Interviewer: The target is a MerR family transcriptional regulator from Actinomycetes.

Target sequence: MSFYSPGETAEKSGFSIDTLRYYEKIGLLSDIARNAAGRRVFTDDDLAWLHMLRCLRETGMPIAEMLRFSELLRGGEETFKERVELLEAHDRRVEEQIAVLKTQQEHIQWKIGYYRKLT

Starting nanobody sequence: EVQLVESGGGLVQPGGSLTLSCAASGFTFSLYRMAWYRQAPGKKRELVAFINRDGTAEYMDSVKGRFTISRDNAKNSVYLQMNSLRAEDTAVYYCAARLEFGLLRSWGQGTLVTVSS

Structure prediction before any mutation:
Amino acid sequence: MSFYSPGETAEKSGFSIDTLRYYEKIGLLSDIARNAAGRRVFTDDDLAWLHMLRCLRETGMPIAEMLRFSELLRGGEETFKERVELLEAHDRRVEEQIAVLKTQQEHIQWKIGYYRKLT
Amino acid sequence: EVQLVESGGGLVQPGGSLTLSCAASGFTFSLYRMAWYRQAPGKKRELVAFINRDGTAEYMDSVKGRFTISRDNAKNSVYLQMNSLRAEDTAVYYCAARLEFGLLRSWGQGTLVTVSS
């Protein structure tokens, strides 16, 4: 089956139904199909998009940049270069976050060692 | 310029058949999934069927077994064969190119199908 209800989509994507509605409202999630009864039906493409959105959000991409990425997608093949540039810039920011987290992890490890010597 | 032009609509009796065509230009047709949608007066636009790049197709339950979507990449065209038409199939039919992640690129002007006894 390649069609999912809003509830099934929430379960599979890990987003709440309220988040799905919010994403529709702001334009991050668009072109959601409807069945003959007028109810929303999500496709495997929608799930793939939601997984991409989760990756971008969880790595700290601002909503405005996520919206910019969705606008580039609407341009089809004409915007492939711009998409690469946007994602490369984000990748560099993720690399910076990893370096910061590594430094902070080292501090935590020193503190663990300190307390272990006192026990 | 991206263009999608639907044709083939008309008046048919219940139980009749029609073939809709959609001619595409202004983009690399073979790279895209294609879809048919329809909108009856006072109702929201509904998905009817879509066809993948490789020609495999998916149908909404309301049309499954009665409608067949097909594509001809050499002619940049997608088709909808509609059989066993019913009054509830009356609508304006639109084709669309399905971009990555299911985003739609361009709607045509549509073609009207009226099923009336």
């Amino acid at each position: 089956m390649s069609f999912y209800s809003p509830g099934e989509t929430a379960e599979k994507s890990g987003f709440s139904i309220d988040t799905l509605r919010y994403y529709e409202k702001i334009g991050l999630l668009s072109d959601i199909a409807r069945n003959a009864a007028g109810r929303r039906v999500f496709t495997d493409d929608d799930l793939a998009w939601l997984h991409m959105l989760r990756c971008l959000r969880e790595t700290g991409m601002p909503i405005a940049e996520m919206l910019r990425f969705s606008e580039l997608l609407r341009g089809g093949e004409e915007t492939f270069k711009e998409r690469v540039e946007l994602l490369e810039a984000h990748d560099r920011r993720v690399e910076e976050q990893i370096a910061v987290l590594k430094t902070q992890q080292e501090h935590i490890q020193w503190k663990i060692g300190y307390y272990r010597k006192l026990t | 310029e991206v263009q999608l032009v639907e044709s083939g609509g008309g008046l048919v009796q219940p139980g009749g058949s029609l073939t809709l065509s959609c001619a595409a230009s202004g983009f690399t047709f073979s790279l895209y999934r294609m879809a048919w949608y329809r909108q009856a007066p006072g109702k929201k636009r509904e998905l009817v069927a879509f066809i993948n790049r490789d020609g495999t197709a998916e149908y909404m339950d309301s049309v499954k077994g009665r409608f067949t979507i097909s594509r001809d990449n050499a002619k940049n065209s997608v088709y909808l064969q509609m059989n066993s038409l019913r009054a509830e199939d009356t609508a304006v039919y639109y084709c669309a190119a399905r971009l990555e992640f299911g985003l739609l690129r361009s709607w045509g002007q549509g073609t009207l199908v009226t099923v009336s006894s």

All structures and binding outcomes here are computed predictions, not measurements.

What does Y59H+L103I do?

Designer: Predicted affinity stays about the same, so the starting design remains the current lead. In CDR2, position 59 only grazes the target's F3 as either tyrosine or histidine. In CDR3, isoleucine rests against the target's L73 and R74 as leucine does. Nearby, the binder gains a contact with target G76 but loses a hydrogen bond to D31 and a salt bridge to E78.

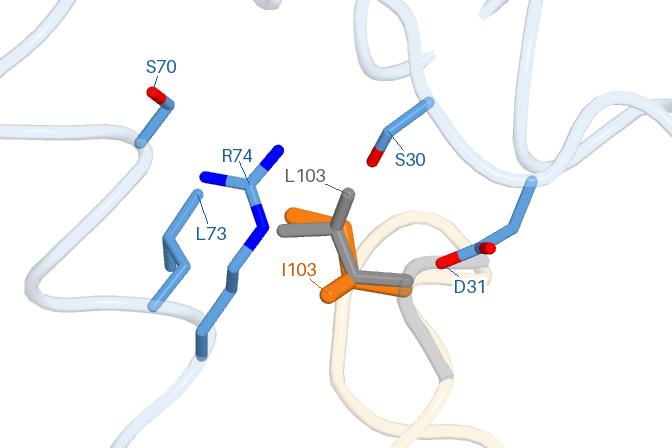
L103I, with the old side chain gray, the new one orange, and target residues including L73 and R74 blue. Throughout, dashed lines are the polar contacts of just the one model drawn; the text goes by what most predictions agree on, which may be fewer bonds.

Interviewer: What about L104S?

Designer: It is predicted to bind about as well, and is not kept. This CDR3 leucine lies against the target's D31 and hydrogen-bonds to it through the backbone, while serine hardly reaches it. Those contacts seem dispensable in this design.

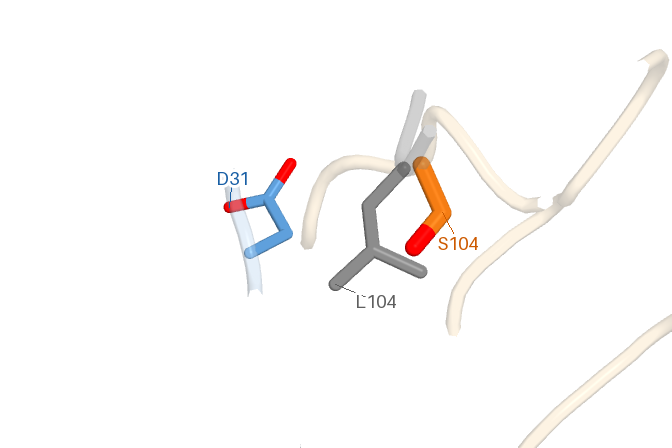
L104S beside the target's D31.

Interviewer: How does F101H+L103K fare?

Designer: Predicted affinity is essentially unchanged, and the current lead stands. The binder's F101, in CDR3, sits among the target's helical residues A48, W49, M52 and L73, and histidine keeps all but M52. Lysine at 103 touches target W49 and L73 and hydrogen-bonds to S30, S70 and the L28 backbone. It also brings a positive charge close to target R74, so gains and costs may cancel.

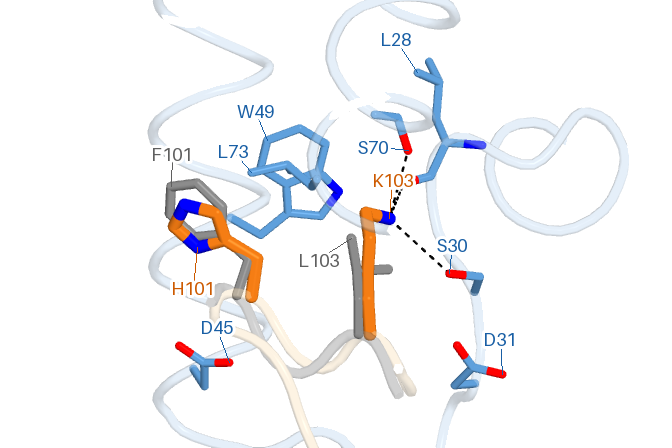
F101H+L103K with target residues including L28, S30, W49, S70 and L73.

Interviewer: And L99D+F101M?

Designer: That pair is predicted to bind worse and is dropped. In CDR3, position 99 trades contact with target R74 for a salt bridge to target R83, while the binder's E100 loses its own bridge to that arginine. Methionine at 101 misses target A48, and the binder's L103 leaves target L73 and R74. The new bridge may merely replace an old one as packing suffers, though either substitution could be responsible.

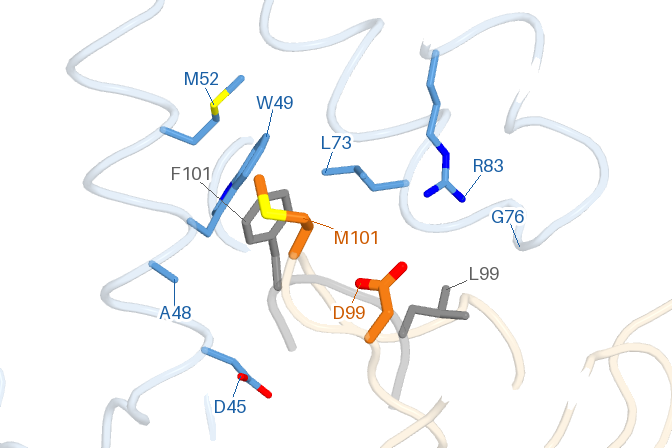
L99D+F101M with target residues including A48, W49, M52, L73 and R83.

Interviewer: What happens with N52R?

Designer: Predicted affinity increases, and this becomes the current lead. The CDR2 asparagine has no lasting contact with the target, whereas arginine forms a salt bridge with the target's D44. Its length and positive charge probably suit this acidic stretch of helix, where the binder's R33 already pairs with target D45.

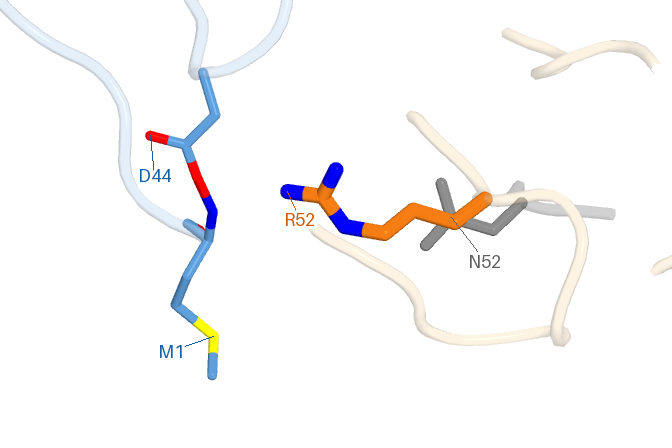
N52R with the target's M1 and D44.

Interviewer: What does E58Y do on that background?

Designer: It is a comparable predicted binder, so glutamate stays. Both side chains lie against the target's M1 and F3, which suggests that this CDR2 position neither depends on a negative charge nor profits from a large ring.

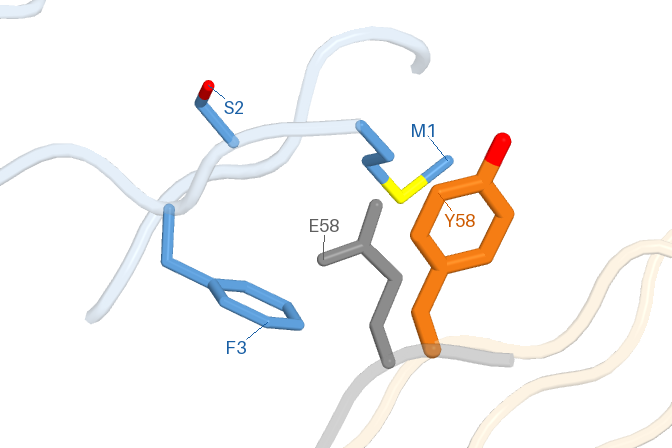
E58Y with the target's M1, S2 and F3.

Interviewer: How does the round with Y32G+L103I go?

Designer: It gives a better predicted binder, and both substitutions enter the current lead. The CDR1 tyrosine only brushes target G76 and E77, and glycine makes no stable contact. Isoleucine at 103 keeps target L73 and R74. Meanwhile, the binder's L31 settles against target E77, and its L99 leaves target R74 and G76. Removing the ring may let CDR1 sit differently, but neither substitution is tested alone.

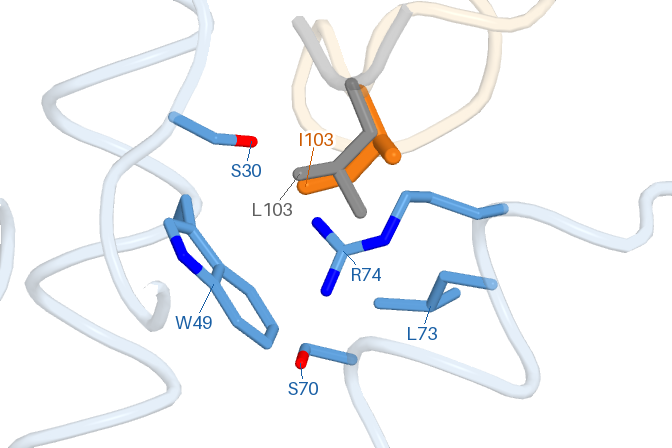
L103I with target residues including W49, L73 and R74.

Interviewer: What comes of F27I+L104S?

Designer: Predicted affinity decreases sharply, and neither is kept. The binder's F27, in CDR1, has a faint contact with target E77 that isoleucine lacks. Serine at 104 still touches target D31 and adds a backbone hydrogen bond. However, the binder's T28 loses its hydrogen bonds to target E77, and its R98 loses one to the target's D31 backbone. Since L104S alone is neutral on the starting design, I suspect F27 supports the shape of CDR1, although the backgrounds differ.

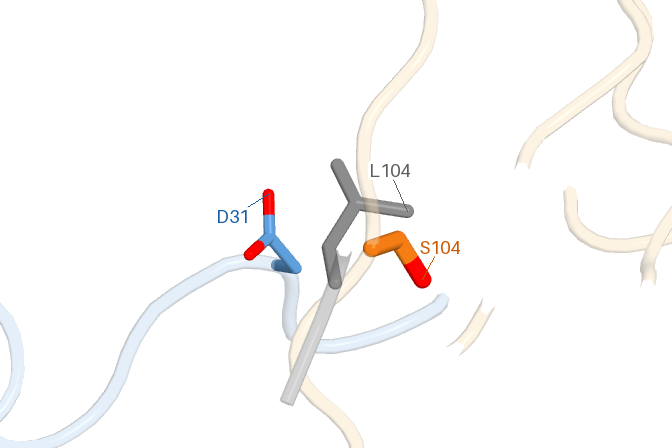
L104S and the target's D31.

Interviewer: And E58A+R105Q?

Designer: This variant is predicted to bind better and becomes the current lead. Alanine gives up glutamate's hydrogen bond to target S2 and sits against M1 and F3, while the binder's F50 and R52 also gain contact with target M1. In CDR3, arginine at 105 simply leans on target G75, whereas glutamine hydrogen-bonds to the target backbone at L73 and G76. A neutral amide suits exposed backbone, but the gain could come from either site.

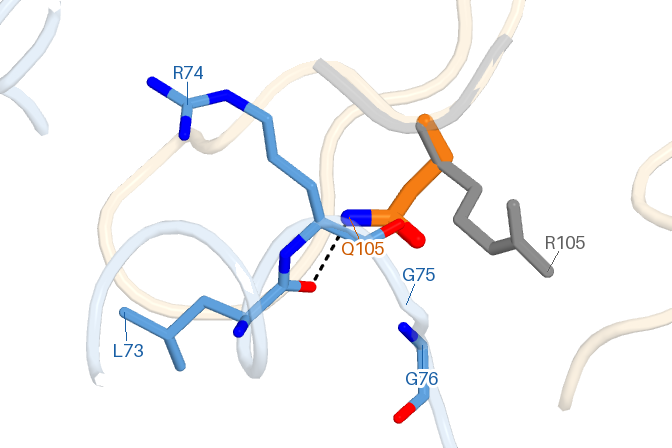
R105Q with the target's L73, R74, G75 and G76.

Interviewer: What does I103M change?

Designer: Predicted affinity hardly moves, so isoleucine stays. Methionine meets the same target residues, W49, L73 and R74, and this surface appears to accept either a branched or a flexible hydrophobic side chain.

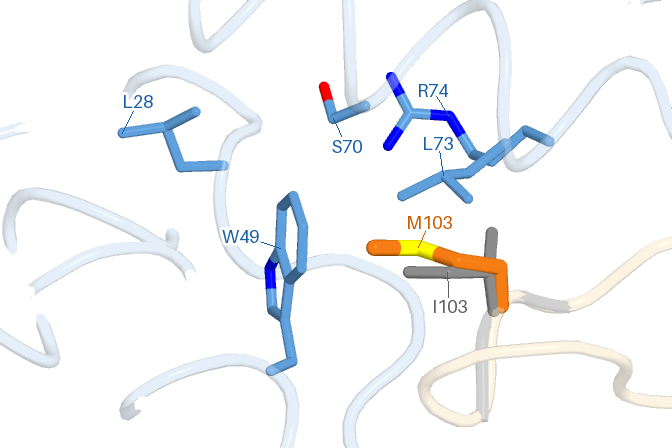
I103M with target residues including W49, L73 and R74.

Interviewer: How about R33K+F50L?

Designer: It is a poorer predicted binder and is set aside. Lysine in CDR1 preserves the salt bridge to target D45 but not arginine's packing against it. In CDR2, position 50 shifts from target M1 to F3. The binder's R52 also loses its bridge to target D44, although its R98 gains one to D45. The shapes of the original side chains may matter here, but their effects cannot be separated.

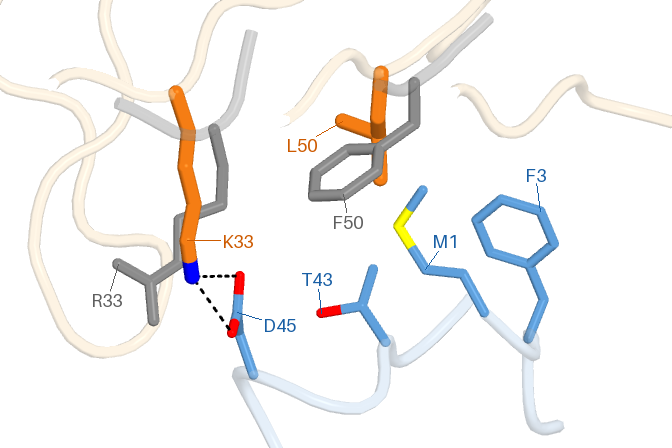
R33K+F50L with the target's M1, F3, T43 and D45.

Interviewer: What is the result of I103L+L104K?

Designer: It is predicted to bind far worse, leaving the current lead in place. Leucine at 103 holds target L73 and R74 but loses W49, and position 104 moves from target D31 to S30. Farther off, the binder's T28 loses its backbone hydrogen bond to target E77. Position 103 is tolerant in other rounds, so lysine is the likelier cause, though it is not isolated. Despite the opposite charges, it forms no salt bridge with target D31.

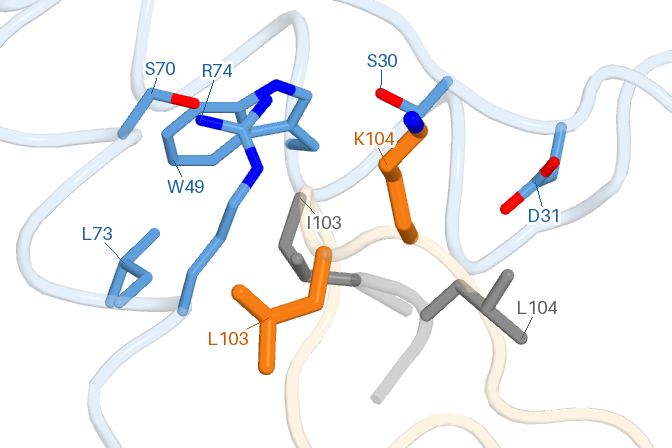
I103L+L104K with target residues including S30, D31, W49, L73 and R74.

Interviewer: What about G102P?

Designer: Predicted affinity decreases steeply, so glycine stays. This CDR3 glycine scarcely meets target D45, while proline presses against D45, D46 and W49. Yet the binder's E46 and Q105 lose hydrogen bonds to the target backbone at A36 and G76, respectively. Proline adds bulk and restricts the backbone, so the loop probably needs glycine's small size or flexibility more than extra contact.

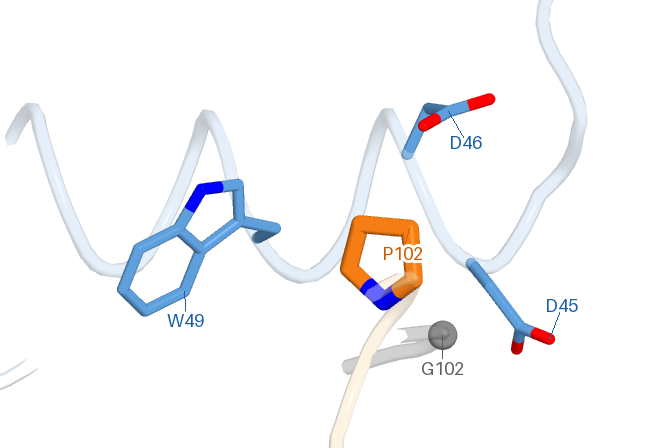
G102P with the target's D45, D46 and W49.

Interviewer: How does R52S+F101L compare?

Designer: It is a much poorer predicted binder and is not carried forward. Serine loses arginine's salt bridge to target D44 and its contact with M1. Leucine at 101 retains target A48, W49 and M52 but misses L73. Given the N52R round, losing arginine probably contributes, and losing the ring may add to the cost.

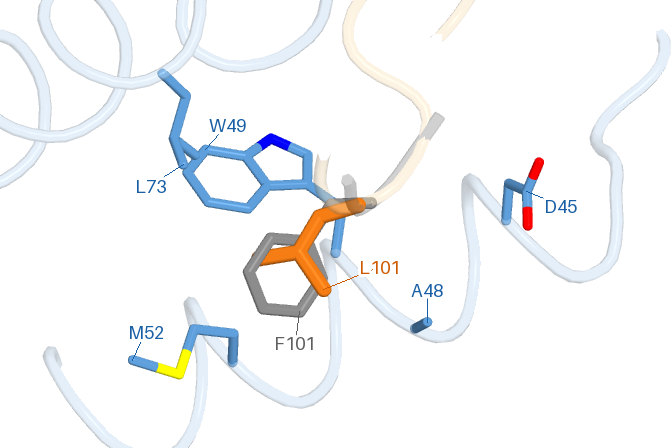
F101L with target residues including A48, W49, M52 and L73.

Interviewer: And R33I?

Designer: That substitution is predicted to bind worse, so arginine remains. Isoleucine cannot form the salt bridge to target D45 and only skims it. The binder's R52 switches from target D44 to D45, which suggests that both arginines are needed to engage the two aspartates together.

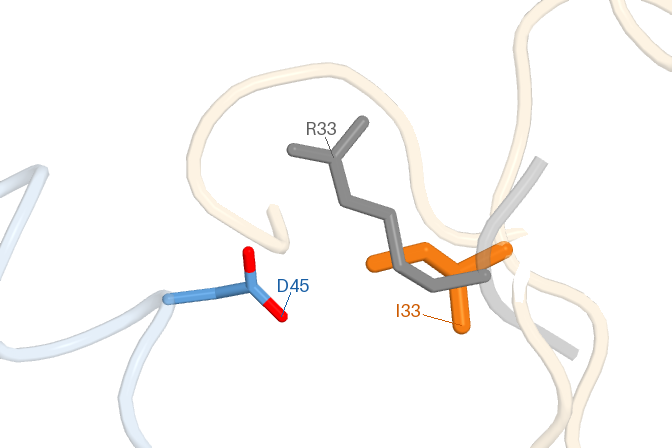
R33I beside the target's D45.

Interviewer: What does Y59N+F101P do?

Designer: Predicted affinity decreases greatly, and the current lead is unchanged. Position 59 stays at the fringe of target F3. Proline at 101 touches only target D45, abandoning phenylalanine's contacts with A48, W49, M52 and L73. Leaving that hydrophobic patch is the likely cause, though a contribution from Y59N cannot be excluded.

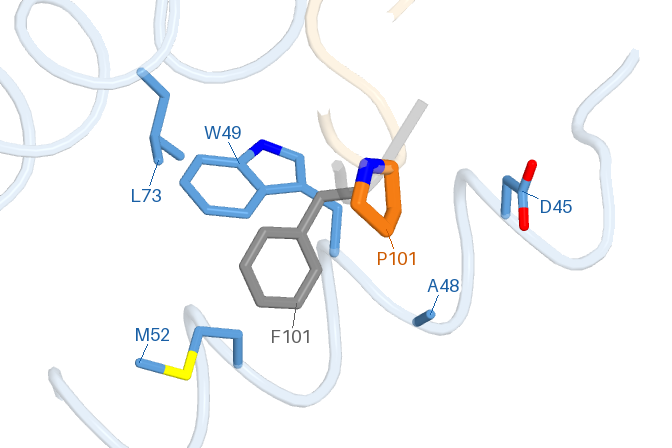
F101P with the target's D45, A48, W49, M52 and L73.

Interviewer: Which design ranks highest overall?

Designer: The one carrying Y32G+N52R+E58A+L103I+R105Q. It is predicted to bind far better than the starting design, and its interface is modelled with confidence.

Final sequence: EVQLVESGGGLVQPGGSLTLSCAASGFTFSLGRMAWYRQAPGKKRELVAFIRRDGTAAYMDSVKGRFTISRDNAKNSVYLQMNSLRAEDTAVYYCAARLEFGILQSWGQGTLVTVSS

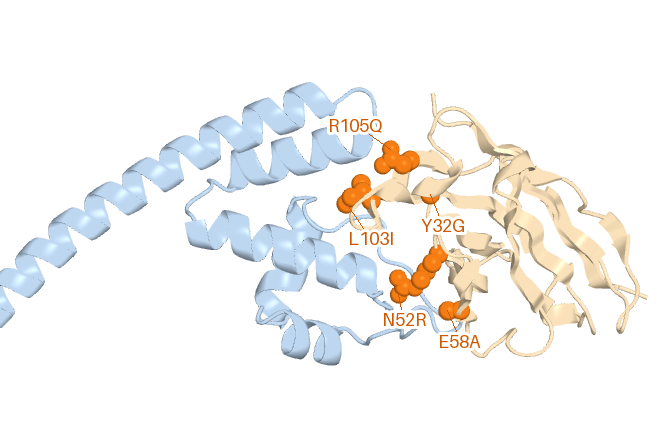
The whole final complex, with the target pale blue, the binder pale orange, and side chains that differ from the start as orange spheres.

Interviewer: What does this target want from a binder?

Designer: The predictions favor arginines at binder positions 33 and 52, facing the target's D45 and D44. They favor an aromatic ring at 101 for the target's A48, W49, M52 and L73 patch, although every substitution there comes with a partner. Beside it, they favor glycine at 102, while 103 accepts several side chains, with isoleucine and methionine about equal. Alanine at 58 is favored together with glutamine at 105, which bonds to the target backbone, as is glycine at 32 together with isoleucine at 103.

The modelled interface also uses the binder's T28 against target E77, its E100 against target R83, and its framework residues Y37, E46, L47 and M60 along the target loop from A33 to A36, though none of these is varied.

The predictions argue against proline at binder position 102 and against removing the charge at 33. Less certainly, because the evidence comes from pairs, they disfavor a nonaromatic residue at 101, lysine at 104, and replacing the binder's F27 with isoleucine, even though F27 makes little contact with the target itself.